Shaping an antibody against a PD(D/E)XK endonuclease domain

The target is a PD(D/E)XK endonuclease domain-containing protein from Dehalococcoidia: MNEPDSQQRGLAGEYYVAFCLSRLGYDIGITIGRAKVFDMMATCDTGRTINIQVKSTYHGYDWLVADKFDTSENSIVALVRLGLNPKKQPELYFLSGNCANKLITHKYQNHSPRIGRSSVQKEYMDHDFEIIERILRG

The starting binder is an antibody Fv: VH: EVKLEESGGGLVQPGGSMKLSCVASGFHFKNKYMNWVRQSPEKGLEWVAEINSNDNPQGTHYAESVKGRFTISRDDSKSSVYLQMNNLRPEDTGIYYCTRLRSLSFDYWGQGTLVTVSA VL: DIVLTQSPASLAVSLGQRATISCRASESVRFGIKQYMNWFQQKPGQPPKLLIYSASNLASGVPARFSGSGSGTDFSLNIHPMEEDDIAMYFCQQARSRSFTFGGGTKLEIK

Backbone model:
Amino acid sequence: MNEPDSQQRGLAGEYYVAFCLSRLGYDIGITIGRAKVFDMMATCDTGRTINIQVKSTYHGYDWLVADKFDTSENSIVALVRLGLNPKKQPELYFLSGNCANKLITHKYQNHSPRIGRSSVQKEYMDHDFEIIERILRG
Amino acid sequence: EVKLEESGGGLVQPGGSMKLSCVASGFHFKNKYMNWVRQSPEKGLEWVAEINSNDNPQGTHYAESVKGRFTISRDDSKSSVYLQMNNLRPEDTGIYYCTRLRSLSFDYWGQGTLVTVSA
Amino acid sequence: DIVLTQSPASLAVSLGQRATISCRASESVRFGIKQYMNWFQQKPGQPPKLLIYSASNLASGVPARFSGSGSGTDFSLNIHPMEEDDIAMYFCQQARSRSFTFGGGTKLEIK
Repeated sequence: MNEPDSQQRGLAGEYYVAFCLSRLGYDIGITIGRAKVFDMMATCDTGRTINIQVKSTYHGYDWLVADKFDTSENSIVALVRLGLNPKKQPELYFLSGNCANKLITHKYQNHSPRIGRSSVQKEYMDHDFEIIERILRG
Repeated sequence: EVKLEESGGGLVQPGGSMKLSCVASGFHFKNKYMNWVRQSPEKGLEWVAEINSNDNPQGTHYAESVKGRFTISRDDSKSSVYLQMNNLRPEDTGIYYCTRLRSLSFDYWGQGTLVTVSA
Repeated sequence: DIVLTQSPASLAVSLGQRATISCRASESVRFGIKQYMNWFQQKPGQPPKLLIYSASNLASGVPARFSGSGSGTDFSLNIHPMEEDDIAMYFCQQARSRSFTFGGGTKLEIK
């Protein structure tokens, strides 16, 4: 079996995030279309909503990202690393737009922006979706 | 070991100002939500203010009773959180605790610093 | 704000017996599969200490004789068997809303 391509990785990451949040009781809307700004919305029973952009990698150590993420309170970046073993859970990190922007690096001028896995692990504790709970329960 | 040490309390007249400090150690301070909770015989335990981690710059929230008068801030390089209290009232009297929020629970508390607002 | 009402205000329990403290919220503290009710112990001259988080999870280092239960608006803290070290004030606290609120407290004594 060959490694997943970028479309397959993106799809797998989006479904994994939706799985994790749906089983916690959030209503999830996944966006459809080519020119989307975010990949999904999560809504709670108070009507509060967050917008989630999902970035996925297979087993690499960097996520390729856009120039900058929206820094509004209701904007969240989900970084997914699928891993080589399909029987193990993917890695999932939720970041605010502000935090994600601080982690964006460029290797050289005009190089594609990226976020390094070690930088994410160093800067963030592995909390069970605490940032999303804070925003949606507010 | 997690430690939170408050300072800056004391006696102040109504309308006065005071700044509380809390120094943290024993954990990764910059990615934690920090809070002030106060306690008085009349009102019991009252949440006062919260500051999000510096990873979220829009992260200050206040109880209605102190909104506009109190300002919470943090300095991650000093592992410290502060509470600037202005236009103090007698009902602000109490022991002020610095506390860490994790998984939406206050899992560590300082020993508290007493604030007395008396004419 | 979510108002938390504890009962009883004071409770005396014989050593080895069960102490039960109730907390009622003015509105549900449930979100998803979680119940956002916490319990604290406070001894004289000391800050509160976390005992139970998310209704039923024992905080680190807390003895197994403490347990929590409940859902929605009605919650209980149980201590069994009662020991001298458990003489303290006990508070419930909700984290369902951004404006965290506390119960009025229950004083627990040895009978």

The site includes a charged helix bearing Glu130, Glu133, Arg134 and Arg137, with neighbouring patches around Leu24, Cys44, Cys99 and Met125. Target residues have no prefix, while H: and L: mark the antibody's heavy and light chains, each numbered sequentially. All structures and binding changes here are computed, not measured. Each round is compared with the reference, the best design so far.

Does H:Asn54→Lys with H:Leu101→Asn make the binder stick better? Yes, predicted binding improves, and both replacements enter the reference. In CDR-H3, H:Leu101 only grazes Glu130 and Arg134, whereas asparagine hydrogen-bonds to Arg134. In CDR-H2, position 54 gives up a backbone hydrogen bond to Lys102 and gains nothing steady. A polar amide plausibly suits the charged helix better than leucine, although the two replacements share the credit.

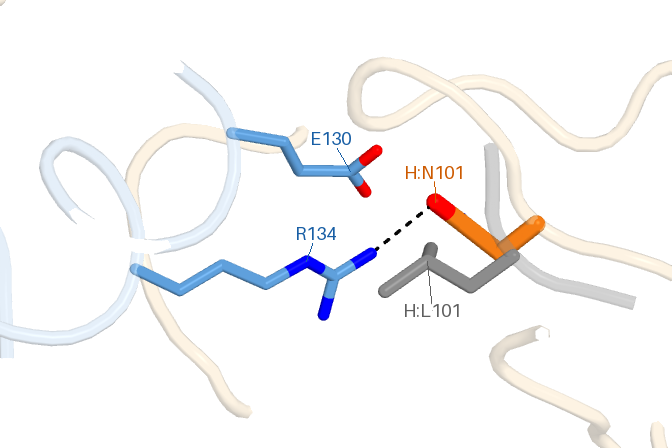
H:Leu101→Asn beside Glu130 and Arg134, with the old side chain gray, the new one orange and target residues blue. Each close-up shows one of several predicted models, with close polar atoms joined by dashes; the text follows the consensus of the predictions, so the two can differ.

What verdict would you give H:Tyr33→Met in CDR-H1? Very unfavourable; predicted binding falls sharply. The tyrosine rests against both Glu130 and Arg134, while methionine keeps only Arg134, and the hydrogen bond from H:Asn101 disappears. A broad, rigid ring probably supports this area in a way a flexible chain cannot.

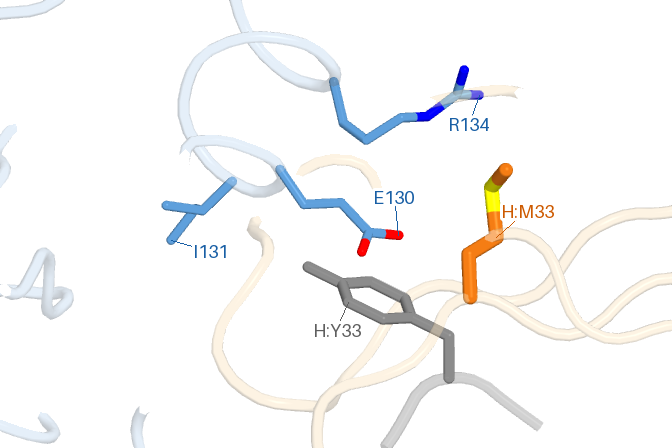
H:Tyr33→Met with Glu130, Ile131 and Arg134.

Can you tell whether H:Lys30→Tyr, H:Asn101→Glu and H:Arg102→Ile improve or worsen binding? They worsen it greatly in the prediction. The replacements remove the lysine that pairs with Glu123, the asparagine bonded to Arg134 and an arginine lying lightly against Met125 and Glu130. The variant has no reliable modelled placement, so its contacts cannot identify a culprit.

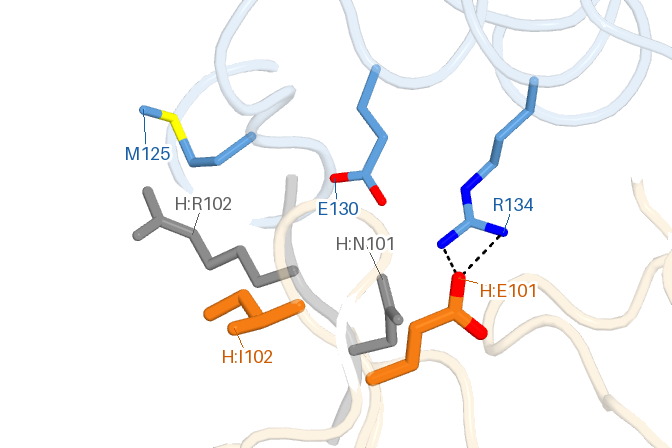
H:Asn101→Glu and H:Arg102→Ile with Met125, Glu130 and Arg134.

Would H:Asp55→Arg with H:Asn101→Ser tighten the grip? No, the modelled binding is weaker. Serine keeps the hydrogen bond to Arg134. In CDR-H2, however, the aspartate's salt bridge to Lys102 and contacts with Asn98 and Cys99 give way to an arginine lying against Glu123 and Tyr124, and H:Lys30 loses its salt bridge to Glu123. The charge reversal is the likelier cause, though it is not tested alone.

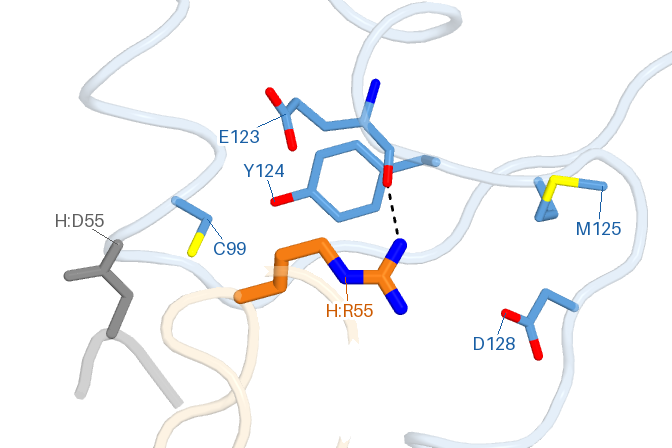
H:Asp55→Arg, with the old binder laid onto the new pose, near Cys99, Glu123, Tyr124, Met125 and Asp128.

How would you judge H:Tyr33→Asn with L:Lys34→Met? Strongly unfavourable; expected binding drops a long way. Gone are the ring on Glu130 and Arg134 and the CDR-L1 charge that pairs with Glu133. No trustworthy complex emerges, but the result fits the earlier cost of replacing H:Tyr33.

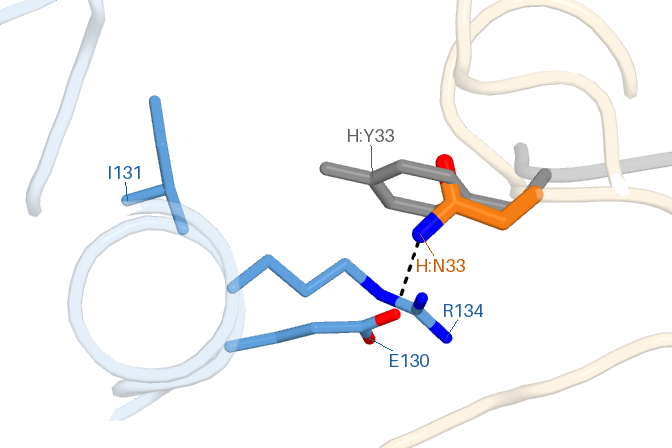
H:Tyr33→Asn with Glu130, Ile131 and Arg134.

Does L:Ala95→Val in CDR-L3 help or hurt? It hurts predicted binding. The alanine's backbone hydrogen-bonds to Arg137, whereas valine merely brushes that residue, and H:Asn101 also loses its bond to Arg134. Valine branches right beside the backbone, which may nudge the loop out of position.

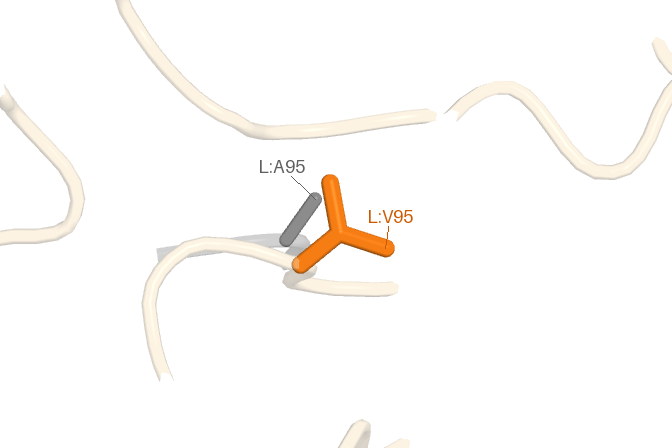
L:Ala95→Val, with no target residue close enough to be drawn.

Does H:Asn101→Tyr make the antibody hold on better? No, the prediction is far worse. The amide that bonds to Arg134 is gone, and no dependable binding arrangement is found. Since asparagine and serine both make that bond, the ring may simply be too large for the job.

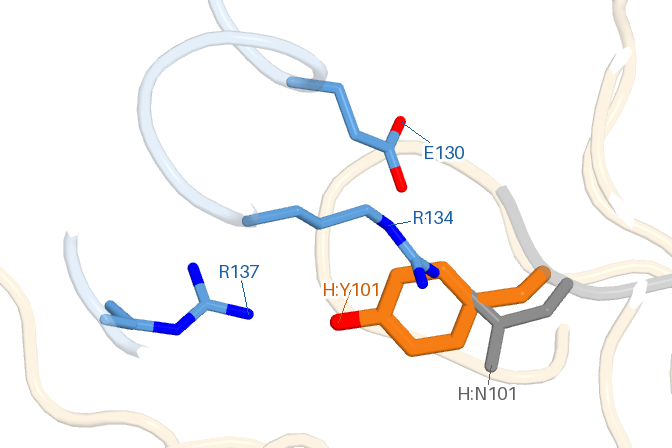
H:Asn101→Tyr with Glu130, Arg134 and Arg137.

What is your verdict on H:Lys32→Tyr, L:Phe31→Leu and L:Arg96→Leu? Favourable; computed binding goes up, and all three join the reference. Neither residue at H:32 makes steady contact in this comparison. L:Leu31 lets go of Tyr26 but keeps Cys44, Leu136 and Arg137, while L:Leu96 loses the arginine's hydrogen bond to the Arg137 backbone. The gains appear elsewhere in CDR-L1, where L:Arg30 forms a salt bridge with Asp45 and L:Ile33 bonds to Leu24, backbone to backbone. The loop may be settling more snugly, but no single replacement can claim the gain.

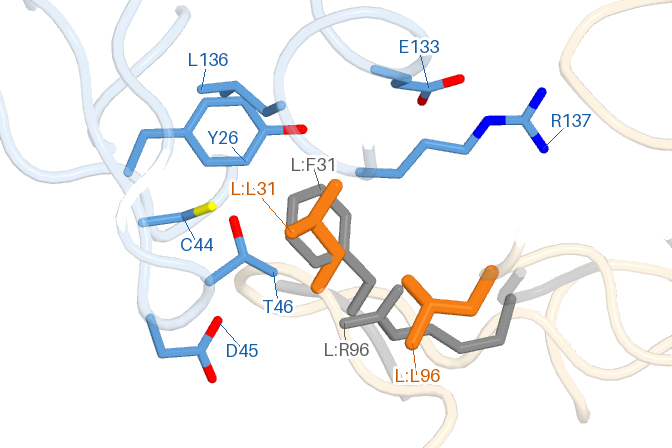
L:Phe31→Leu and L:Arg96→Leu with Tyr26, Cys44, Asp45, Thr46, Glu133, Leu136 and Arg137.

Can you say whether L:Phe100→Tyr in CDR-L3 improves or worsens binding? It improves predicted binding, and this design becomes the reference. Phenylalanine scarcely reaches Arg137, while tyrosine hydrogen-bonds to both Arg134 and Arg137. The only addition is a hydroxyl, which apparently gives the two arginines a shared partner.

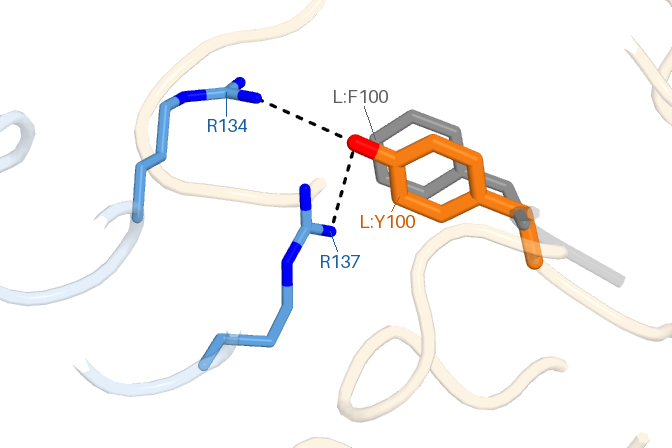
L:Phe100→Tyr with Arg134 and Arg137.

Do H:Ser105→Ala and L:Gln35→Ser make the binder stick better? No, predicted binding stays roughly where it is, and the reference stands. Neither position, in CDR-H3 and CDR-L1 respectively, holds the target steadily before or after. A salt bridge appears between H:Glu50 and Arg137, yet brings no clear benefit.

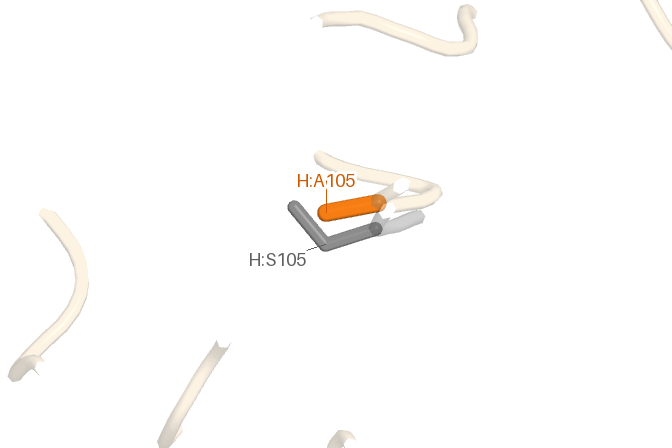
H:Ser105→Ala, with no target residue near enough to be drawn.

What would you make of H:Tyr32→Asp, L:Gly32→Tyr and L:Tyr36→Phe? Very unfavourable; modelled binding falls steeply. H:Tyr32 by now lies against His127, which aspartate hardly reaches, and L:Phe36 lacks the hydroxyl that bonds to Glu133. Where glycine only skims the surface, L:Tyr32 contacts Gly25, Tyr26, Thr43 and Cys44, with hydrogen bonds to the backbone of the latter two. But L:Ile33 loses its bond to Leu24. The new contacts seem unable to repay the loss of established ones.

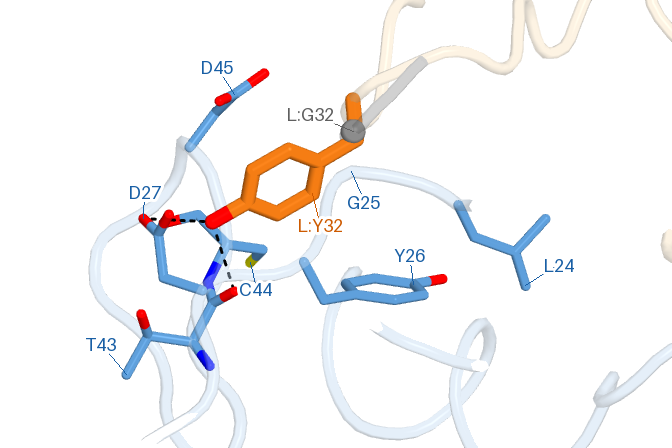
L:Gly32→Tyr with Leu24, Gly25, Tyr26, Asp27, Thr43, Cys44 and Asp45.

Is binding better or worse with H:Asn101→Glu and L:Tyr100→His? Much worse, by prediction. Glutamate turns the hydrogen bond with Arg134 into a salt bridge, but H:Glu50 loses its own bridge to Arg134 and pairs with Arg137 instead. The shorter histidine keeps neither of the tyrosine's hydrogen bonds. Adding an opposite charge may therefore just reshuffle partners, though the lost hydroxyl could also explain the drop.

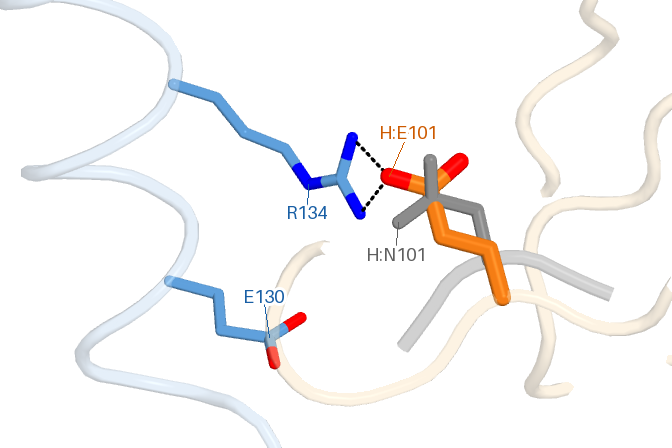
H:Asn101→Glu with Glu130 and Arg134.

Would L:Tyr36→Lys, L:Ala95→Gln and L:Tyr100→Trp strengthen the hold? No, expected binding is far weaker. Lysine trades the tyrosine's hydrogen bond and packing for a salt bridge with Glu133. Glutamine keeps the backbone bond to Arg137, so size alone is unlikely to explain valine's effect there. Tryptophan leans on Arg137 but bonds to neither arginine, and the heavy chain loses its salt bridges to Glu123 and Arg134. The lost L:Tyr100 hydroxyl is again one suspect among several.

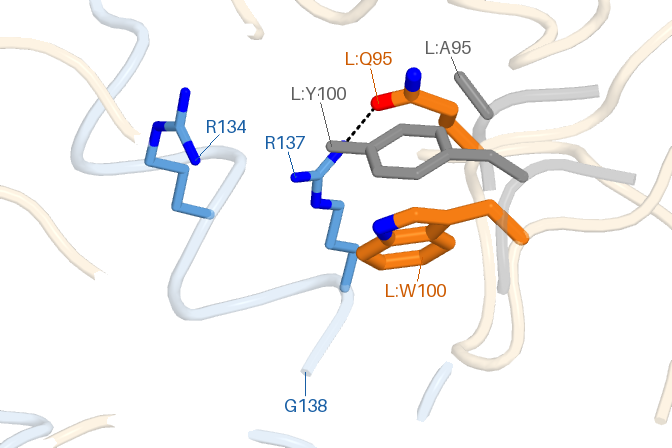
L:Tyr100→Trp and L:Ala95→Gln with Arg134, Arg137 and Gly138.

What verdict fits H:Lys54→Tyr with H:Asn101→Tyr? Strongly unfavourable; computed binding goes well down. Position 54 moves from no steady contact to a glancing one with Lys102. H:Tyr101 brushes Glu130, Arg134 and Arg137 without the asparagine's hydrogen bond, while H:Tyr33, H:Glu50 and H:Ser103 each lose a contact. This suggests crowding, and agrees with the result for H:Tyr101 alone.

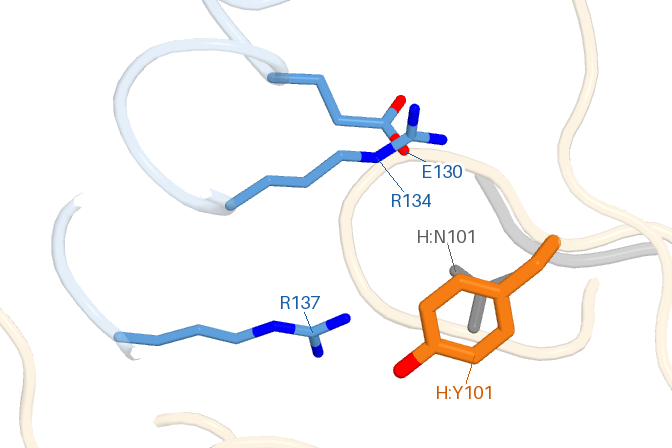
H:Asn101→Tyr beside Glu130, Arg134 and Arg137.

Do H:Ser103→Asn, L:Leu31→Val and L:Arg98→Tyr improve or worsen binding? They worsen the prediction considerably. In CDR-H3, asparagine keeps the backbone bond to Glu130 but swaps the serine's bond to the His127 backbone for one to Asp128. The shorter valine retains Cys44 but loses Leu136 and Arg137. In CDR-L3, tyrosine removes a positive charge close to Arg137, but also the hydrogen bond to the Gly138 backbone. Any relief from repulsion seems outweighed by the poorer fit.

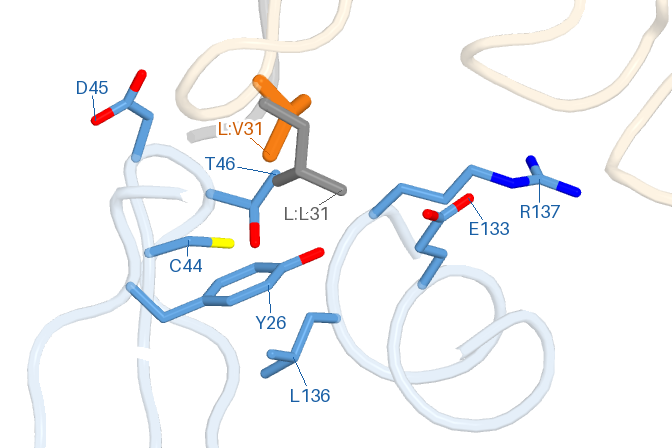
L:Leu31→Val with Tyr26, Cys44, Asp45, Thr46, Glu133, Leu136 and Arg137.

The best design overall carries H:Lys32→Tyr, H:Asn54→Lys, H:Leu101→Asn, L:Phe31→Leu, L:Arg96→Leu and L:Phe100→Tyr. It has a confidently modelled interface and is predicted to bind far better than the start: VH: EVKLEESGGGLVQPGGSMKLSCVASGFHFKNYYMNWVRQSPEKGLEWVAEINSKDNPQGTHYAESVKGRFTISRDDSKSSVYLQMNNLRPEDTGIYYCTRNRSLSFDYWGQGTLVTVSA VL: DIVLTQSPASLAVSLGQRATISCRASESVRLGIKQYMNWFQQKPGQPPKLLIYSASNLASGVPARFSGSGSGTDFSLNIHPMEEDDIAMYFCQQALSRSYTFGGGTKLEIK

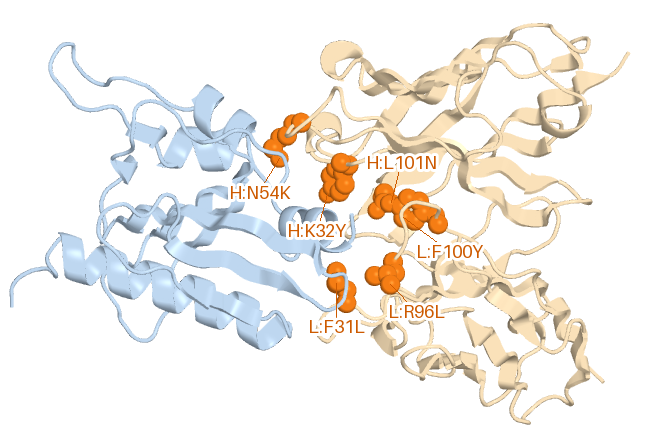
The whole final complex, with the target pale blue, the binder pale orange and side chains that differ from the start as orange spheres.

So what does this target want? The predictions favor well-fitted partners for its charged helix: a tyrosine hydroxyl at L:100 for Arg134 and Arg137, a small polar side chain such as asparagine at H:101, a tyrosine ring at H:33 across Glu130 and Arg134, and alanine at L:95, whose backbone bonds to Arg137. With less direct evidence, they favor keeping H:Glu50 on Arg134, L:Lys34 and L:Tyr36 on Glu133, H:Lys30 on Glu123, L:Arg30 on Asp45, H:Ser103 by His127, and a leucine at L:31 that spans Cys44 and Leu136. They disfavor a bulky ring at H:101, valine at L:95 and the loss of the ring at H:33, and they caution against new charges or contacts that displace existing ones.